Q: A phenylalanine on a target helix sits among several of the binder's hydrophobic side chains. What are the two proteins?

A: The target is an anti-sigma factor antagonist from Hydrogenophilales bacterium 28-61-23, and the binder is a nanobody. All structures and binding effects here are computed, with none tested by experiment.

Q: Take these sequences, numbered sequentially rather than by an antibody scheme.

Target: MQIKLEAAPNKAVLKLNGRFDFHSHRDFRTAYEDAMQETGVHEIVIDFQDVDYLDSSALGMLLLLREKSEAVGKTVSLTGLQGMVKQVLEIANFGKLFTVTG

Starting nanobody: QVQLVESGGGLVQAGGSLRLSCAASGRISSILWMGWFRQAPGKEREFVAVVFPSVGITDYAHSVKGRFTISRDNAKNTVYLQMNSLKPEDTAVYYCAVNAVIFGGKEEEYWGQGTQVTVSS

The predicted pose of the binder on its target:
């Protein structure tokens, strides 16, 4: 999986590309840790537009990100949900745990 | 500052079972995930199984689903890998890994020394 970090006012956007599975765990952690250390960032946005696969490990990593962000007073939003990714996240009831936009 | 001790490897015939254990010790504040990886001769290290203790999620490599089960002792920082219906293709050095926060708040990834599993045909 490739990850692109884009800055926006008060937000850090992590654009994910490819397969979100456990092989991505280090790259994903590095990307959101960089975003969480920015003092002007209050929201971390995970963009799934270009994600074509998501499994249980990805759900685990997203939940860990939520726990870490809440601990430092930052929120996590999910965007670009479509196809199989949207279905998996709906079945997992992630709309009750994350703000979903777009 | 975190030490991982694997045990339970050995030689077994195809179709047999082994149970690996990995005990994590040190000044651990929390565990984010614990997992098993393996490396066969001449191949890259590959993911086998993971557990996320705080959220109760487990996952497996496709090649081991239905045959391997990852579990942990909630009272201890110990993770297990039950390996059933073993095949010669499962022959590898198996490594335990833990992503943990130590006292002082630093998150790091720790690896064991590995334990050899050999499955004879």
């Amino acid at each position: 999986m490739q990850i692109k970090l884009e800055a926006a006012p008060n937000k850090a956007v992590l654009k994910l590309n490819g397969r979100f599975d456990f092989h991505s765990h280090r790259d994903f952690r590095t990307a959101y840790e960089d975003a969480m250390q920015e003092t002007g960032v209050h929201e971390i946005v995970i963009d799934f537009q270009d994600v074509d696969y998501l499994d249980s490990s990805a759900l685990g990593m997203l939940l860990l990100l939520r726990e870490k962000s809440e601990a430092v007073g930052k929120t996590v939003s999910l965007t670009g949900l479509q196809g199989m990714v949207k279905q998996v996240l709906e079945i997992a009831n992630f709309g009750k745990l994350f703000t979903v936009t777009g | 500052q975190v030490q991982l001790v694997e045990s339970g490897g050995g030689l077994v015939q195809a179709g047999g079972s082994l149970r690996l254990s990995c005990a994590a010790s040190g000044r651990i504040s929390s565990i984010l995930w614990m997992g098993w990886f393996r490396q066969a001769p001449g191949k890259e290290r590959e993911f086998v199984a993971v557990v996320f203790p705080s959220v109760g999620i487990t996952d497996y490599a496709h090649s081991v689903k239905g045959r391997f089960t990852i579990s942990r002792d909630n009272a201890k920082n110990t993770v297990y890998l039950q390996m059933n219906s073993l095949k010669p293709e499962d022959t590898a050095v198996y490594y335990c890994a833990v992503n943990a926060v130590i006292f002082g708040g630093k998150e790091e990834e720790y690896w064991g020394q590995g334990t050899q599993v050999t499955v004879s045909s």

How do they meet?

A: The phenylalanine is target Phe22, surrounded by binder Trp33, Phe37, Phe47, Val50 and Phe52. The binder's CDR2 loop lies along the target helix bearing Ser56 to Leu64, while CDR3 glutamates pair with target Arg26, Arg29 and Lys68. This design is the first reference, meaning the best so far, on which each trial builds.

Q: What's the binding verdict on p.Val50Phe + p.Asn99Trp?

A: Strongly unfavorable in the prediction, with no reliable pose. In the reference, CDR2's Val50 touches target Phe22 and CDR3's Asn99 hydrogen-bonds to target Arg29. Either larger ring might crowd the interface.

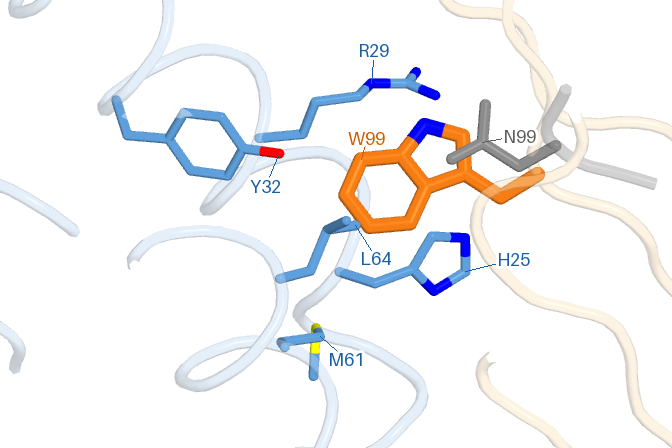
Binder p.Asn99Trp near target His25, Arg29 and Leu64, with the old side chain gray, the new orange and target residues blue. The close-ups each come from a single predicted structure, whose polar contacts are dashed; a bond that most other predictions lack is treated as absent in the text.

Q: What does p.Phe52Ile + p.Ser54Lys do to affinity?

A: It sharply reduces predicted affinity, and placement becomes uncertain. Binder Phe52 spans target Phe22, Ser57, Gly60, Met61 and Leu64, whereas its CDR2 neighbor Ser54 only grazes target Leu64 and Glu67. Isoleucine probably cannot cover the ring's footprint, though lysine may contribute.

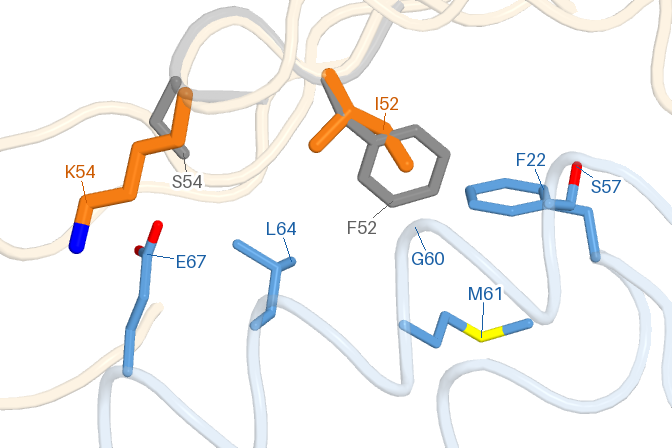
Binder p.Phe52Ile + p.Ser54Lys overlaid on the reference pose, near target Phe22, Met61, Leu64 and Glu67.

Q: Is the interaction likely to be reinforced by p.Thr58Asn?

A: Yes, likely reinforced, and this becomes the reference. Both side chains at this CDR2 position merely brush target Ser56, so the contacts don't explain the gain.

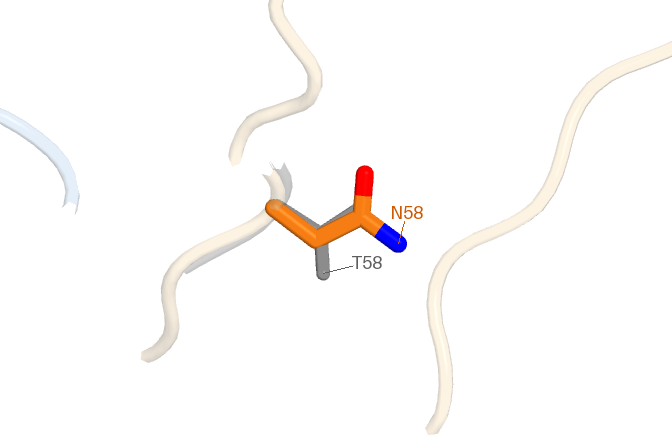
Binder p.Thr58Asn, with no target residue close enough to draw.

Q: How is binding judged for p.Trp33Lys + p.Glu107Asp?

A: Much weaker in the model, and the pose changes. CDR1's Trp33 rests on target Phe22 and His25, but lysine instead touches and hydrogen-bonds to target Gln87. Binder Glu107 forms salt bridges with target Arg29 and Lys68, while the shorter aspartate holds no lasting contact. Losing either anchor could explain the shift.

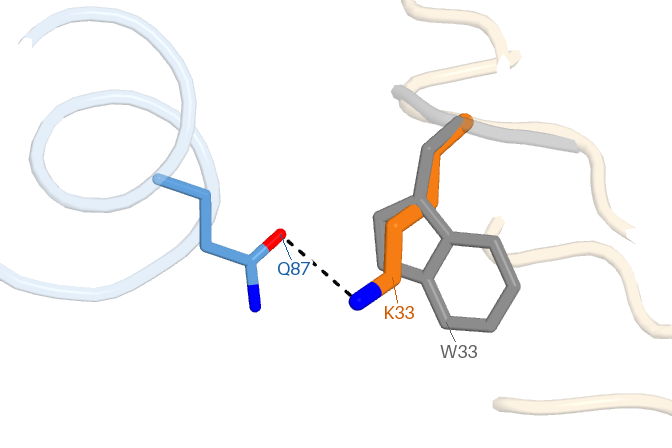
Binder p.Trp33Lys near target Gln87, with the old binder laid onto the new pose.

Q: Where does p.Asp59Glu + p.Asn99Ser + p.Val101Ile take affinity?

A: Upward, by prediction, so all three enter the reference. In CDR2, Asp59 hydrogen-bonds to target Ser57. The longer glutamate bonds to target Ser56's backbone instead, still touches both serines and adds packing against target Asp55 despite their like charges. Binder position 99 only skims target Arg29 before and after, and 101 has no steady contact. Elsewhere, binder Phe47 gains target His23, while binder Ser54 loses a hydrogen bond to target Glu67. No mutation earns the credit alone.

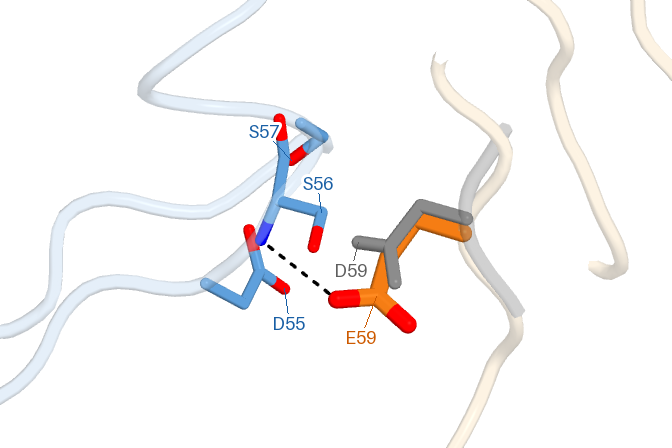
Binder p.Asp59Glu beside target Asp55, Ser56 and Ser57.

Q: Would p.Val50Trp + p.Val55Thr strengthen the interaction?

A: No, it is likely badly undermined, with no dependable pose. Tryptophan may not fit where binder Val50 meets target Phe22. Threonine also adds polarity where CDR2's Val55 touches target Leu63.

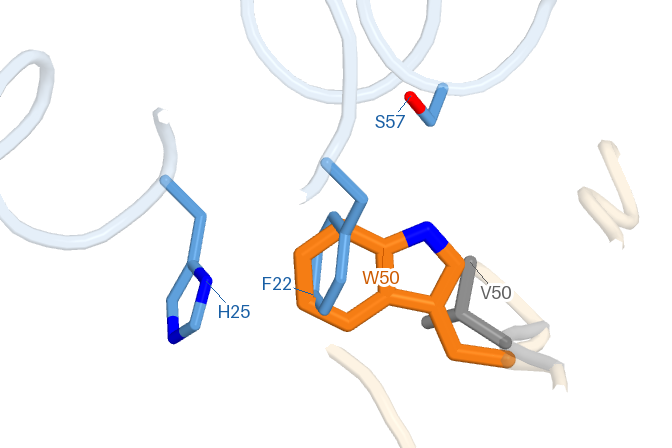
Binder p.Val50Trp overlaid on the reference pose, near target Phe22, His25 and Ser57.

Q: What's the verdict on p.Leu32Ala?

A: Indifferent: no real change in predicted binding, so the reference stays. Alanine in CDR1 still reaches target Leu64, and binder Glu109 gains packing on target Arg26. Leucine's bulk seems dispensable here.

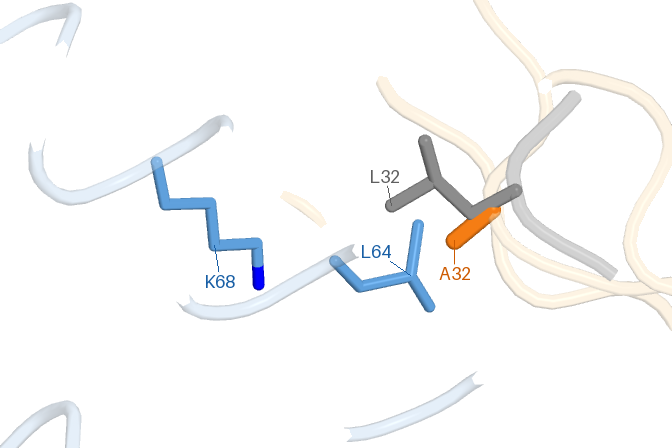
Binder p.Leu32Ala near target Leu64 and Lys68.

Q: How does affinity respond to p.Leu32Val + p.Val50Ile + p.Ile57Lys?

A: Modeled affinity drops steeply, and no clear pose emerges. Binder Leu32 touches target Leu64, Val50 touches target Phe22, and CDR2's Ile57 lies on target Ser56 and Leu59. Since position 32 tolerates alanine, extra bulk at 50 or charge at 57 is the likelier problem.

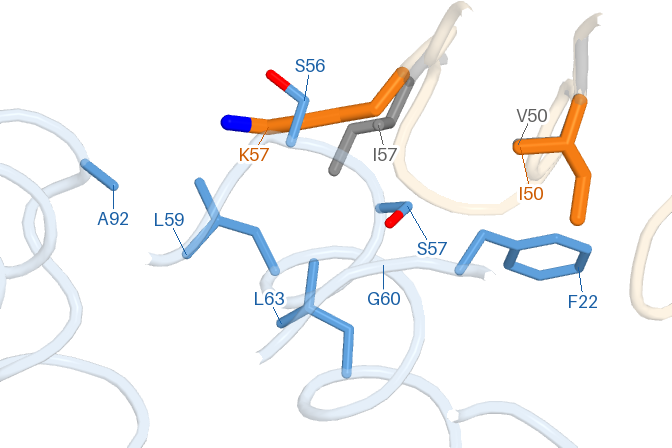
Binder p.Ile57Lys + p.Val50Ile overlaid on the reference pose, near target Phe22, Ser56 and Leu59.

Q: Is p.Val55Ile likely to reinforce the interaction?

A: No, it is likely left as is, and the reference stands. Isoleucine keeps valine's contact with target Leu63 and adds target Gly60 and Leu64. More contact need not mean a better design.

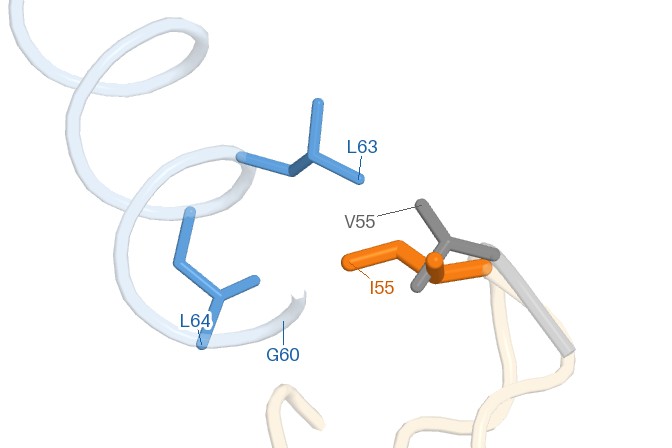
Binder p.Val55Ile against target Gly60, Leu63 and Leu64.

Q: How does binding fare with p.Phe52Val + p.Glu59Phe?

A: Far worse, as predicted, without a trustworthy pose. Valine is much smaller than the binder ring lying across target Gly60 and Met61, and phenylalanine lacks the carboxylate that bonds to target Ser56's backbone. Either loss could matter.

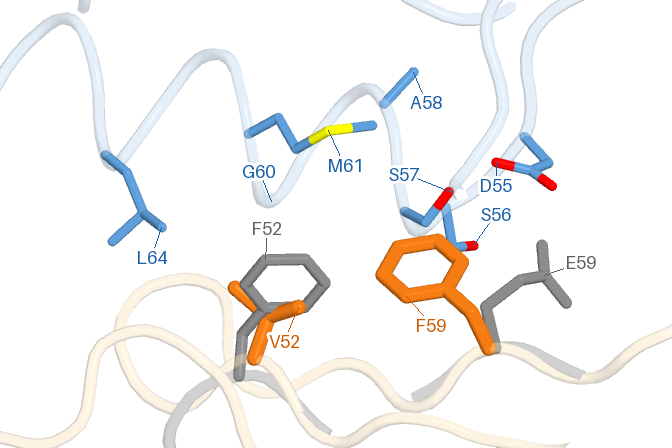
Binder p.Glu59Phe + p.Phe52Val overlaid on the reference pose, near target Asp55, Ser56, Gly60 and Met61.

Q: What happens to affinity with p.Ser99Tyr + p.Glu107Leu?

A: Expected affinity falls heavily, and the pose is unresolved. Leucine cannot reproduce binder Glu107's salt bridges to target Arg29 and Lys68. Tyrosine also adds bulk where binder Ser99 scarcely meets that arginine.

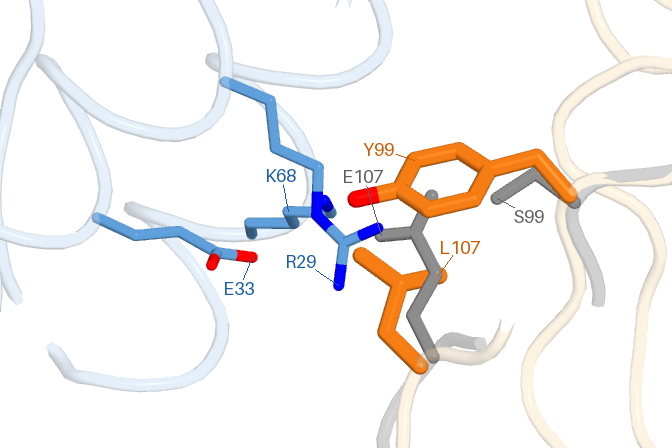
Binder p.Glu107Leu + p.Ser99Tyr overlaid on the reference pose, near target Arg29, Glu33 and Lys68.

Q: Should p.Val55Ile + p.Asn58Leu + p.Glu107Met tighten the interaction?

A: No, it is likely greatly weakened, with no settled placement. The isoleucine is neutral alone, and binder Asn58 hardly touches target Ser56. That points toward the lost salt bridges at binder position 107, without clearing the leucine.

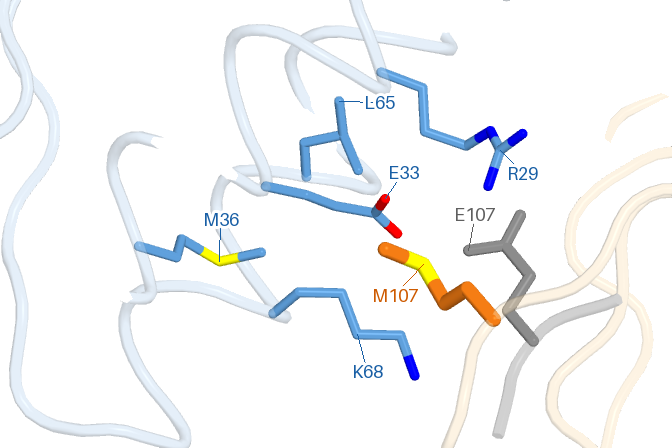
Binder p.Glu107Met near target Arg29, Glu33 and Lys68.

Q: What's the binding verdict on p.Leu32Met + p.Val55Ser?

A: Favorable: stronger predicted binding, and both join the reference. Methionine keeps the contact with target Leu64, while serine largely gives up target Leu63. Binder Ser54 regains its hydrogen bond to target Glu67, Glu109 packs against target Arg26, and Phe47 leaves target His23. A small adjustment of the fit may be responsible, but the two mutations cannot be separated.

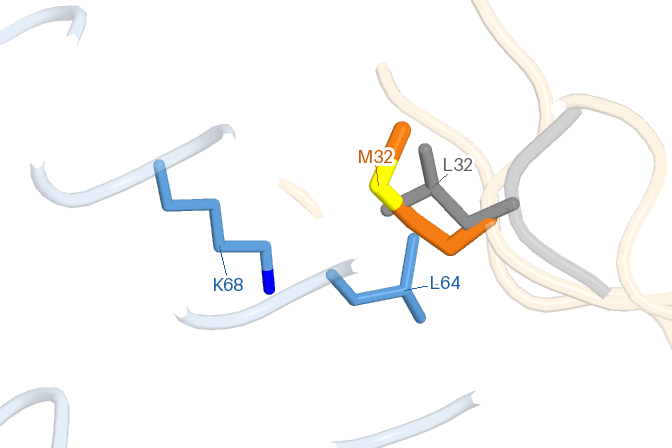
Binder p.Leu32Met near target Leu64 and Lys68.

Q: What does p.Glu59Lys do to affinity?

A: It cuts computed affinity severely, leaving no credible pose. Lysine might seem a natural partner for target Asp55, but it cannot accept a hydrogen bond from target Ser56's backbone as glutamate can. That polar fit apparently matters more than avoiding the like charge.

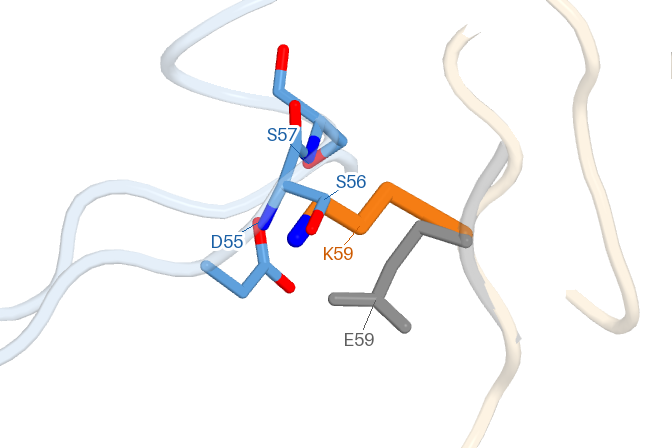
Binder p.Glu59Lys overlaid on the reference pose, beside target Asp55, Ser56 and Ser57.

Q: Is the interaction likely to be reinforced by p.Trp33Tyr + p.Phe52Leu + p.Ser55Ala?

A: No, likely undermined by a wide margin, with the pose in doubt. Binder Ser55 only grazes target Leu63, but Trp33 and Phe52 both press on target Phe22. Shrinking both plausibly loosens that enclosure.

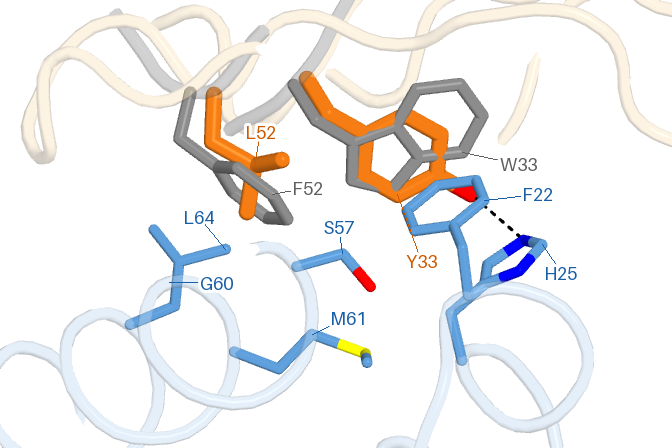
Binder p.Phe52Leu + p.Trp33Tyr near target Phe22, His25, Met61 and Leu64.

Q: What's the call on binding for p.Ser54Asn + p.Glu59Tyr?

A: Strongly unfavorable in the model. Asparagine preserves the hydrogen bond to target Glu67. Tyrosine hydrogen-bonds to target Asp55 and touches it and Ser57, but loses target Ser56, backbone bond included. Binder Glu109 gains a hydrogen bond to target His25. The new bonds seem not to make up for the lost one.

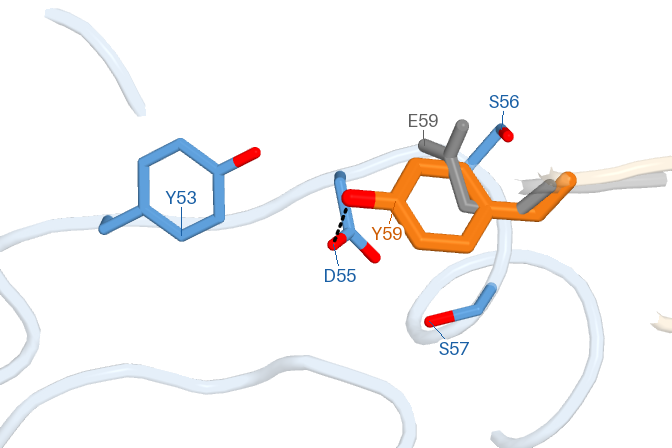
Binder p.Glu59Tyr near target Tyr53, Asp55, Ser56 and Ser57.

Q: How does p.Phe52Leu + p.Glu108Tyr affect affinity?

A: It greatly lowers predicted affinity, and no firm pose remains. CDR3's Glu108 has only a glancing contact with target Arg29, so losing binder Phe52's broad, flat contact is the likelier cause.

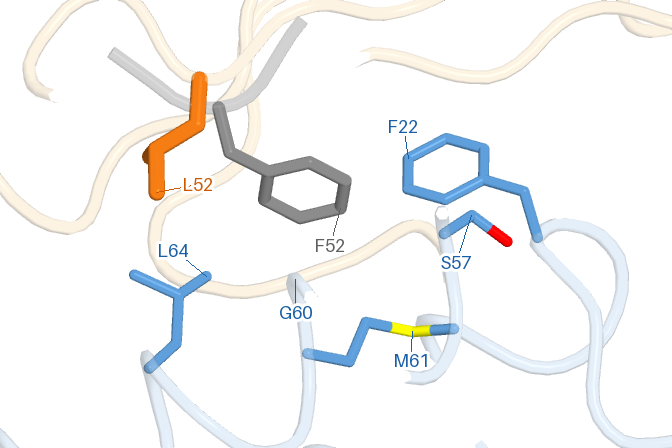
Binder p.Phe52Leu overlaid on the reference pose, near target Phe22, Gly60, Met61 and Leu64.

Q: Would p.Val50Thr + p.Phe52Ile + p.Glu59Asp reinforce the interaction?

A: No, it is likely much weakened, again without a reliable pose. Aspartate at binder position 59 is compatible with the starting pose, so suspicion falls on the polar threonine beside target Phe22 and the missing ring at binder position 52.

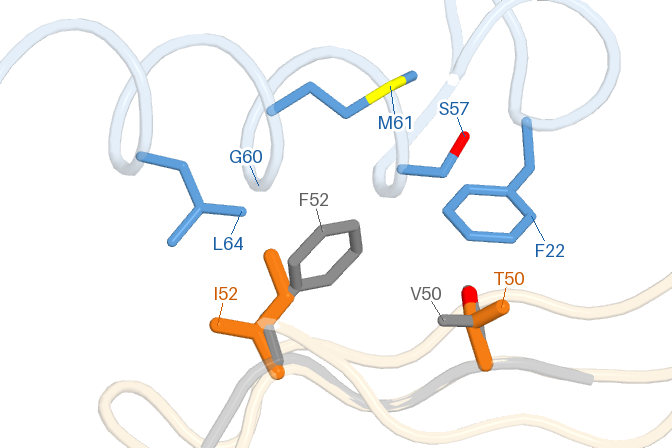
Binder p.Phe52Ile + p.Val50Thr overlaid on the reference pose, near target Phe22, Ser57 and Met61.

Q: Which design is best overall?

A: The one carrying p.Leu32Met + p.Val55Ser + p.Thr58Asn + p.Asp59Glu + p.Asn99Ser + p.Val101Ile. Its predicted binding is far better than the start's, and its modeled interface is confident.

Its sequence: QVQLVESGGGLVQAGGSLRLSCAASGRISSIMWMGWFRQAPGKEREFVAVVFPSSGINEYAHSVKGRFTISRDNAKNTVYLQMNSLKPEDTAVYYCAVSAIIFGGKEEEYWGQGTQVTVSS

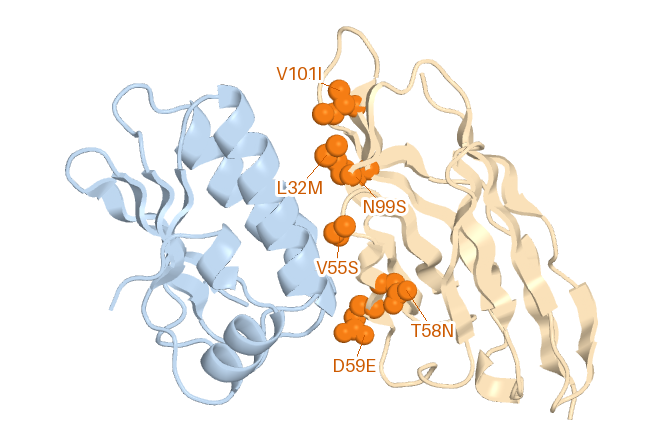
The whole final complex, target pale blue and binder pale orange, with side chains that differ from the start as orange spheres.

Q: What does this target want from a binder?

A: The predictions favor a hydrophobic enclosure for target Phe22, built from binder Trp33, Phe37, Phe47, a compact Val50 and Phe52, whose ring also covers target Gly60, Met61 and Leu64. Binder Ile57 adds packing on target Ser56 and Leu59.

They also favor an acidic side chain at binder position 59, hydrogen-bonding to target Ser56 or Ser57, with binder Glu107 reaching target Arg29 and Lys68 and binder Glu109 pairing with target Arg26. Binder positions 32 and 55 are more forgiving.

They disfavor lysine or aromatics at binder position 59, aliphatic replacements at 52, departures from Trp33, Val50 or Glu107, and large rings at 99. Of these, only lysine at 59 is tried alone, so the other warnings are inferences from combined mutations.